The target was the bacterial HigA family addiction module antidote protein.

Target sequence: MEKLFRRAVHPGEVLRGELEELGLSQAAFARHIDVPPNRISQIVAGKRAISGDTALRLGHWFGMEPEFWMNLQTQFDLAEADEESGQAVRQLPTAADRSRTEG

Starting nanobody sequence: EVQLVESGGGLVKPGGSLRLSCAASGFTLSSYIMAWFRQAPGKEREFVSAILRVGPTEYADSVKGRFTISRDNAKNSLYLQMNSLRAEDTAVYYCARLRSLIGIRSSESVDYWGQGTLVTVSS

This is the structural model for those sequences.
């Protein structure tokens, strides 16, 4: 994971950009995929994660695999976590370290 | 005039690597979704990879982990790094421009095509 953490894009930034390109309001889009409008606004603002349910609805609407959206969320979550605690985590022992010492 | 010019194709043995380039002119590459498609003999064009305006990438299952799409906005160029090549990767590879995520995997959603570059993977 050491080289993986460049600026990660929140899935909401991708969604916002695509809605802007299509000229489609967040409220109208929420109706198209049958979710409350505040779910879309929170995601676009980066305040809410993409759930599995949201990924299915986005994938269906855009004609793409739902995994696209889940992978974006995963990369963002890992990048954020690495920035907060990655260095400390890399200092921790691994299972292999324990086995060598105890075996 | 919009132009997409691919280069970097050639003959390579299985397990080898190639890097394809696509020089774009007549538009700003980073303002569009850019993609690679390929067409094997006797088959229809199929999706390989795409890169979105803001950076995220999409891959066909058959190439995940082996191929990497990238771009250089200063050179207005798109790239495809192909590693661990297999015989079934043999195809003409096309650079493609799309306007939106809608139908990103479909050749029918492509705005402009390049002329293609041939990749042959053979012993």

All structures and binding effects were computational predictions rather than experimental measurements.

## Variant 1: I33F

Binder I33, in CDR1, only grazed target E18. Swapped into the starting design, which served as the first reference, I33F was predicted to impair binding. No reliable pose emerged, leaving the cause unclear.

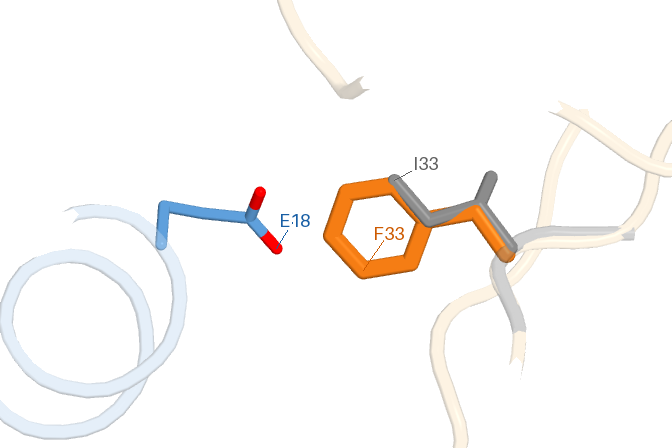
I33F overlaid on the reference pose near target E18, with the old side chain gray, the new one orange and target residues blue. Here and below, any dashes link polar atoms that lie close in one sampled model; the text goes by what most predictions agree on, which may be fewer bonds.

## Variant 2: R99K+L101K

In CDR3, R99 brushed target E21, while L101 packed against target E18, F62, M64 and W69 and made a backbone hydrogen bond to E18. Of the two designs, the reference was by far the better predicted binder. The variant could not be placed confidently. A charge in the largely hydrophobic site of L101 was a plausible cause, but neither substitution was tested alone.

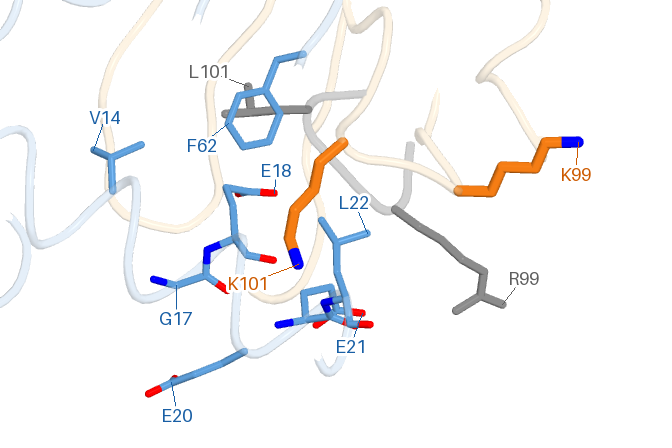
R99K+L101K overlaid on the reference pose near target E18, E21 and F62.

## Variant 3: L101P

Proline replaced the same leucine, which lay against target E18, F62, M64 and W69. Relative to the reference, L101P seemed to strongly disfavor modelled complex formation. No dependable pose was obtained. Proline restricts the backbone and lacks an amide hydrogen, so it may have disrupted both packing and hydrogen bonding.

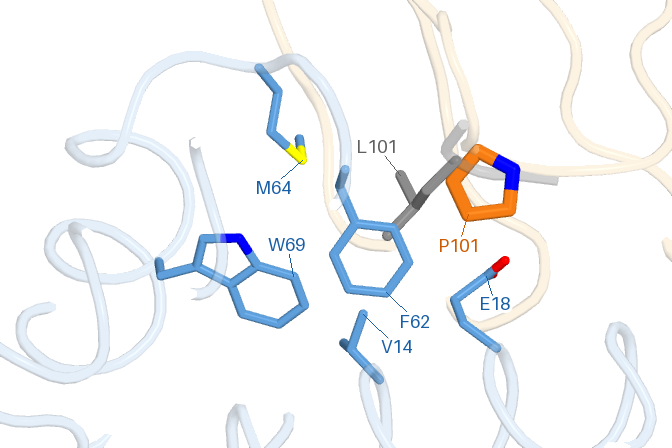
L101P overlaid on the reference pose near target E18, F62, M64 and W69.

## Variant 4: E58Y

In CDR2, E58 rested on target F68, close to the like charge of target E65. The prediction for E58Y was enhanced binding, and this variant became the reference. Y58 packed against target M64, E65 and F68 and hydrogen-bonded to E65, probably turning a repulsion into a favorable contact. Elsewhere, binder R99 gained a salt bridge to target E21, binder R53 lost its packing there, and binder S100 gained a hydrogen bond to target E18.

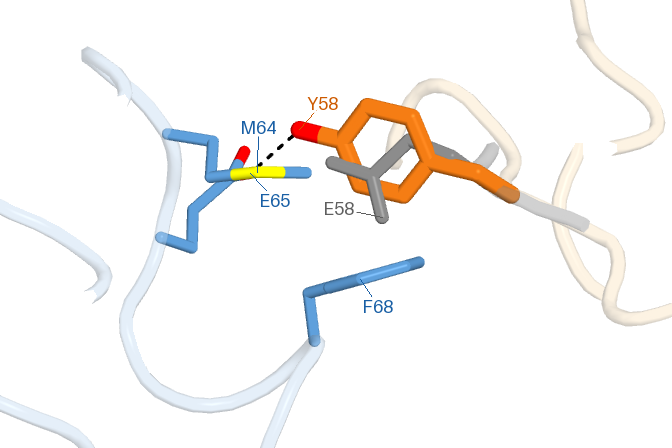
E58Y with target M64, E65 and F68.

## Variant 5: G103N

In the new reference, G103 of CDR3 made only marginal contact with target F62. Introducing G103N boosted predicted binding, and it was carried forward. N103 formed a backbone-to-backbone hydrogen bond with target F62, as glycine had in the starting design, so the less flexible residue may have steadied the loop. Binder R53 regained contact with target E21, while binder S100 lost its hydrogen bond.

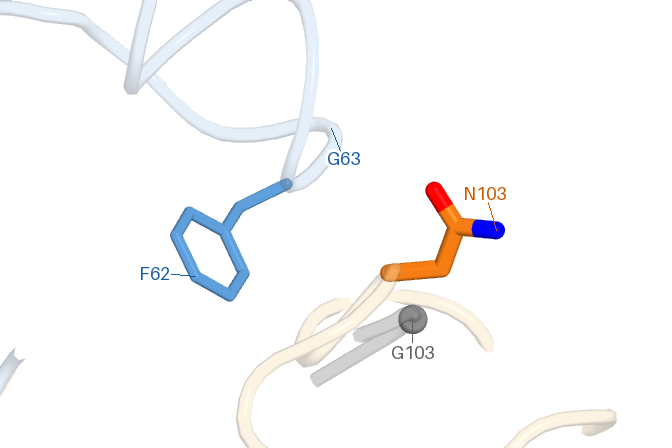
G103N with target F62 and G63.

## Variant 6: S100P

S100, in CDR3, lightly touched target E18 and L22. Between reference and variant, the computed ranking heavily favored the reference. P100 only skimmed target E18, E21 and L22, and the pose shifted. Binder N103 gained packing on target G63, but binder Y58, L101 and I102 lost packing on target E65, F62 and L22, respectively. Proline probably distorted the loop.

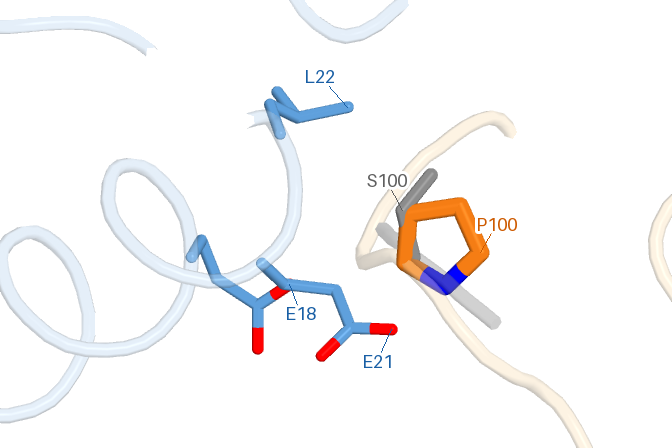
S100P with target E18, E21 and L22.

## Variant 7: P56Y+L101I

P56 of CDR2 contacted target V9 and L72, and L101 of CDR3 contacted target E18, F62, M64, F68 and W69. Relative to the reference, the pair was predicted to favor complex formation, and both were retained. Y56 lay against target F68, L72 and Q75, while I101 kept the leucine's partners and backbone hydrogen bond. Binder S100 again bonded to target E18, binder I104 reached target M64, and binder R53 left target E21. Aromatic packing may have helped, although the substitutions were not separated.

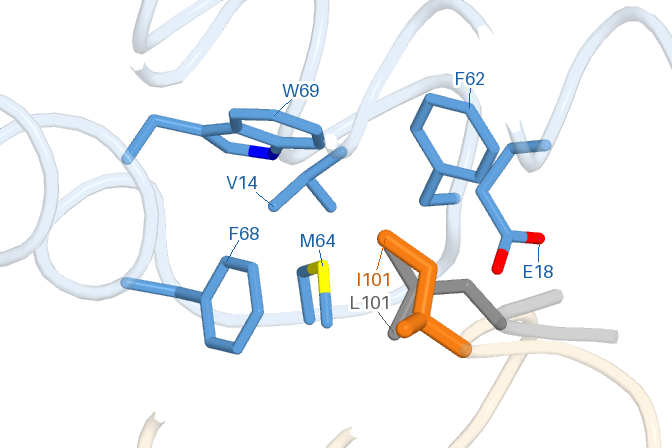
L101I with target E18, F62, M64, F68 and W69.

## Variant 8: Y58F

Binder Y58 hydrogen-bonded to target E65 and packed against both it and target F68. The prediction for Y58F was reduced binding, so tyrosine stayed. F58 contacted target M64 and F68 but lacked the bond to E65, suggesting that the hydroxyl mattered. Nearby rearrangements, including a new hydrogen bond from binder Y56 to target N71, apparently did not compensate.

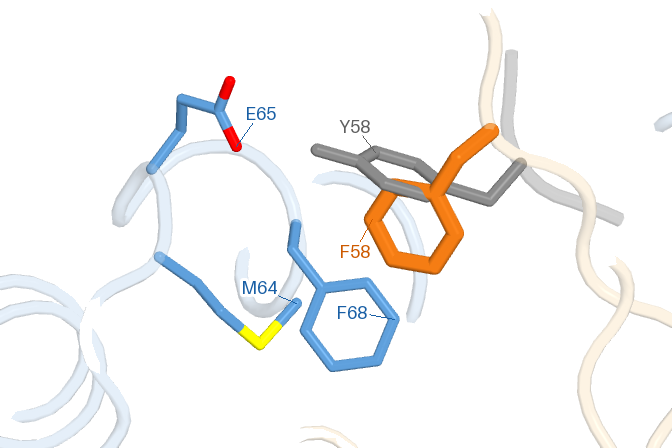
Y58F with target M64, E65 and F68.

## Variant 9: I102G

I102, in CDR3, sat against target L22 and F62. Placed in the reference, I102G impaired computed binding. G102 merely grazed target E18 and F62, although binder Y58 gained contact with target M64. Lost hydrophobic packing and a looser loop were likely causes.

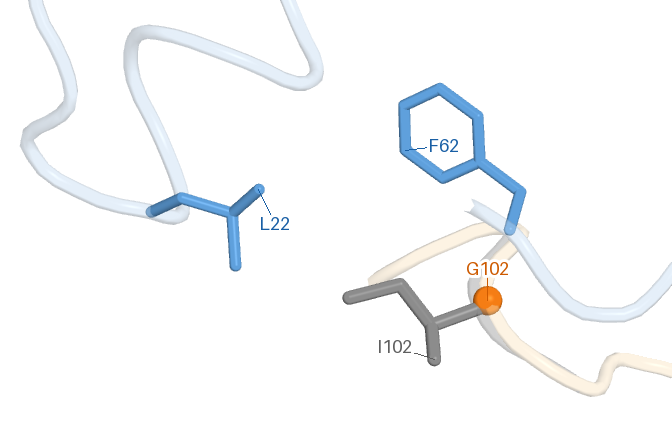
I102G with target L22 and F62.

## Variant 10: V54A

V54, in CDR2, packed against target V9 and E13. Of the reference and the V54A variant, the better predicted binder was the reference. A54 reached only target V9, suggesting that alanine filled the site less completely.

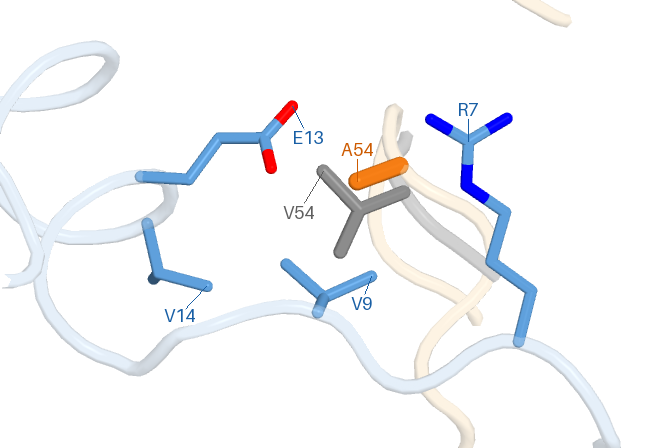
V54A with target R7, V9, E13 and V14.

## Variant 11: R53H+I101R

R53 of CDR2 scarcely contacted target E18, whereas I101 of CDR3 made a backbone hydrogen bond to it and occupied the patch around target F62, M64, F68 and W69. Relative to the reference, the pair strongly disfavored complex formation in the prediction. No trustworthy pose was found. As with lysine, a charge at position 101 was suspect, but its effect was not isolated.

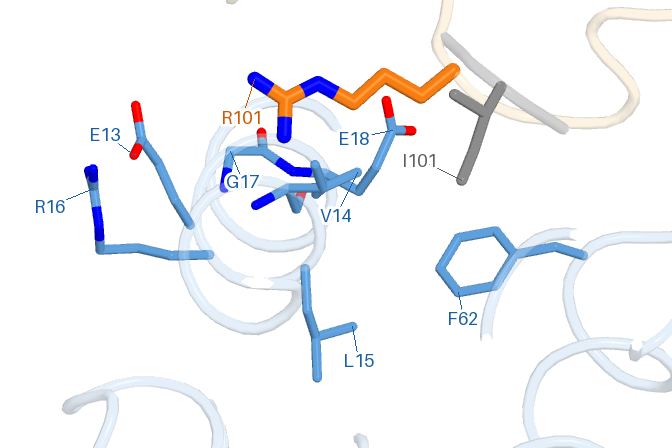
I101R overlaid on the reference pose near target V14, E18 and F62.

## Variant 12: V54Y

Tyrosine replaced binder V54, the neighbor of target V9 and E13. The prediction was greatly reduced binding. Y54 retained only target V9, and binder I104 lost contact with target M64. The ring was perhaps too bulky to sit as valine had.

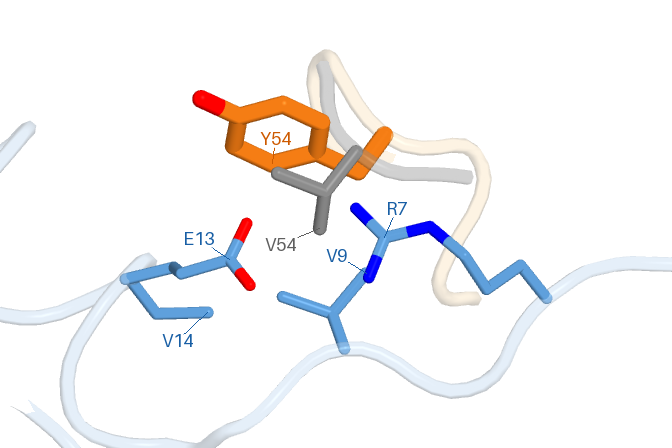
V54Y with target R7, V9, E13 and V14.

## Variant 13: R53A+V54M

Binder R53 brushed target E18, and binder V54 rested on target V9 and E13. Swapped into the reference, R53A+V54M severely impaired predicted binding. A53 made no persistent contact, and M54 touched target V9 and V14 but not E13. Poorer fit at position 54, removal of a positive charge near an acidic surface, or both could have been responsible.

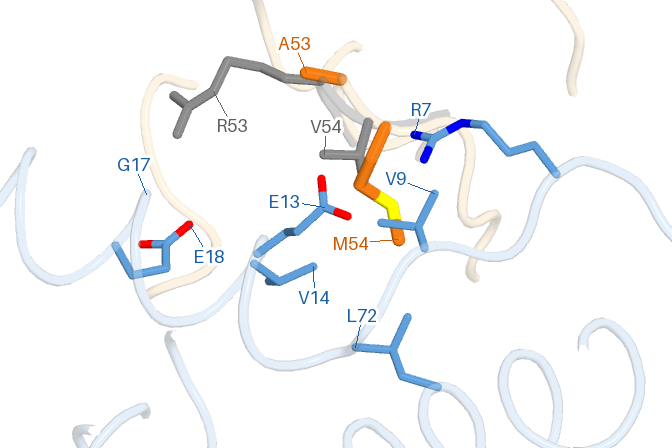
R53A+V54M with target V9, E13, V14 and E18.

## Variant 14: I102V

Binder I102, which contacted target L22 and F62, was shortened by one carbon. Of the two designs, neither was clearly the better predicted binder, and the reference was kept. V102 preserved both contacts, suggesting that a smaller branched hydrophobic side chain sufficed.

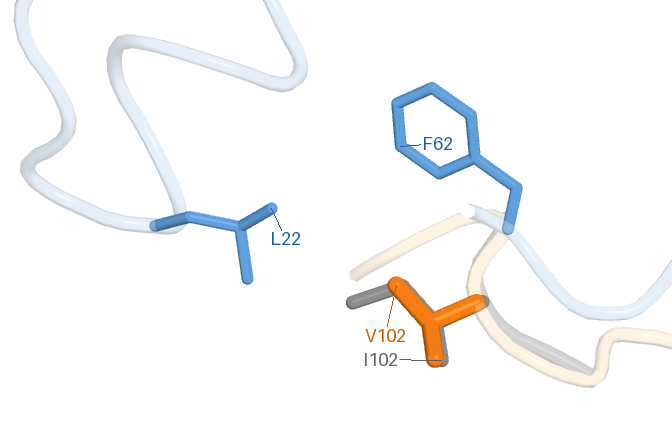
I102V with target L22 and F62.

## Variant 15: V54S

Serine replaced binder V54 beside target V9 and E13. Relative to the reference, V54S seemed to disfavor modelled complex formation. Like alanine, S54 kept only the contact with target V9 and probably offered too little nonpolar surface.

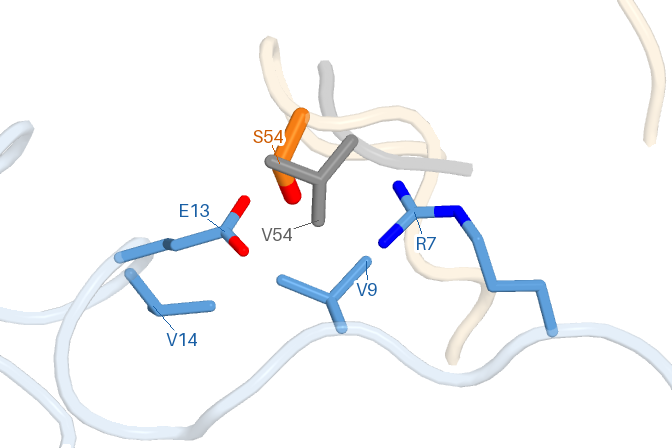
V54S with target R7, V9, E13 and V14.

## Variant 16: V54I+I102G

Binder V54 contacted target V9 and E13, and binder I102 contacted target L22 and F62. The prediction for the pair was sharply reduced binding. I54 packed against target V9 and V14, binder L52 lost its contact with V14, and G102 hardly reached target F62. Binder Y58 and R99 gained packing on target M64 and E21, respectively. Because I102G alone had cost less, isoleucine at position 54 probably added to the penalty.

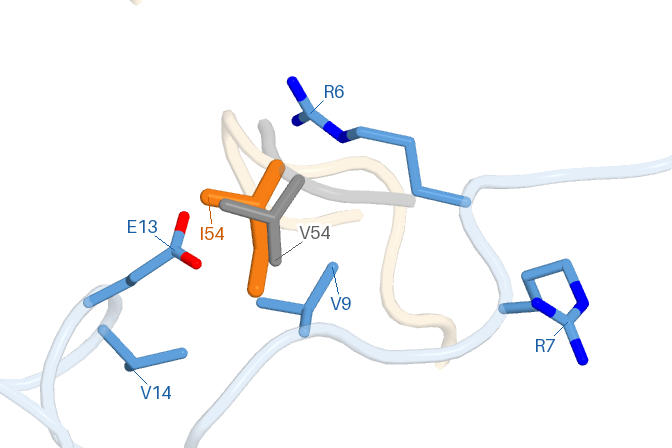
V54I with target V9, E13 and V14.

## Variant 17: Y56D+Y58S

Binder Y56 covered target F68, L72 and Q75, while binder Y58 lay against target E65 and F68 and hydrogen-bonded to E65. Introduced together, the substitutions greatly impaired computed binding. The pose was too uncertain to assign contacts. Removing both rings probably stripped away the packing around target F68, though the individual effects were unresolved.

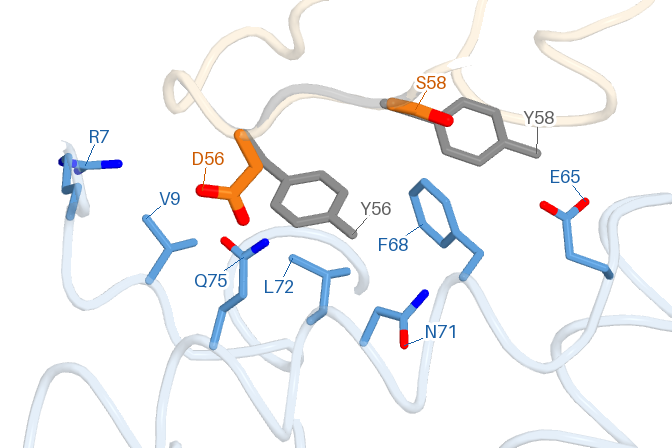
Y56D+Y58S overlaid on the reference pose near target E65, F68, L72 and Q75.

## Final design and target preferences

The best design was variant 7, which carried P56Y+E58Y+L101I+G103N. It had a confidently modelled interface and was predicted to bind far better than the starting nanobody.

Final sequence: EVQLVESGGGLVKPGGSLRLSCAASGFTLSSYIMAWFRQAPGKEREFVSAILRVGYTYYADSVKGRFTISRDNAKNSLYLQMNSLRAEDTAVYYCARLRSIINIRSSESVDYWGQGTLVTVSS

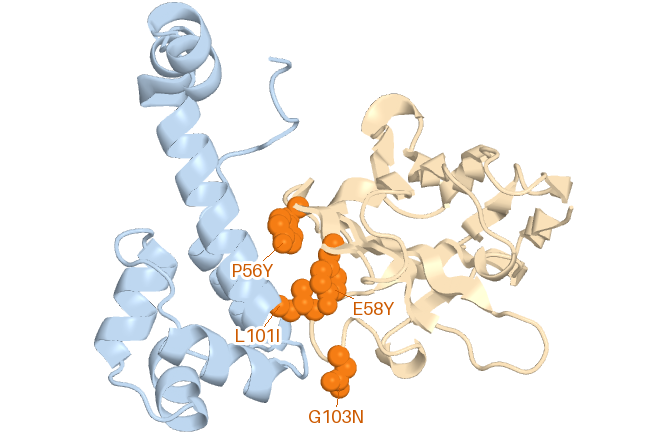
The final complex, with the target pale blue, the binder pale orange and side chains differing from the start as orange spheres.

In CDR3, the predictions favored isoleucine or leucine at position 101, set against target F62, M64, F68 and W69 with a backbone hydrogen bond to target E18. Position 102 suited isoleucine or valine against target L22 and F62, and asparagine was preferred to glycine at 103, where the backbone paired with that of target F62. Binder S100 hydrogen-bonded to target E18, binder I104 contacted target M64, and binder R105 formed a salt bridge with target E65, although positions 104 and 105 were never varied.

In CDR2, the predictions favored valine at 54 against target V9 and E13, and tyrosine at 58, with its ring on target F68 and its hydroxyl available to target E65. Tyrosine at 56 extended the packing to target L72 and Q75, but was assessed only in paired substitutions.

The predictions argued against proline at binder position 100 or 101, glycine at 102, residues smaller or larger than valine at 54, and an acidic side chain at 58. On the weaker evidence of paired substitutions, they also disfavored a positive charge at 101, despite the target's nearby glutamates.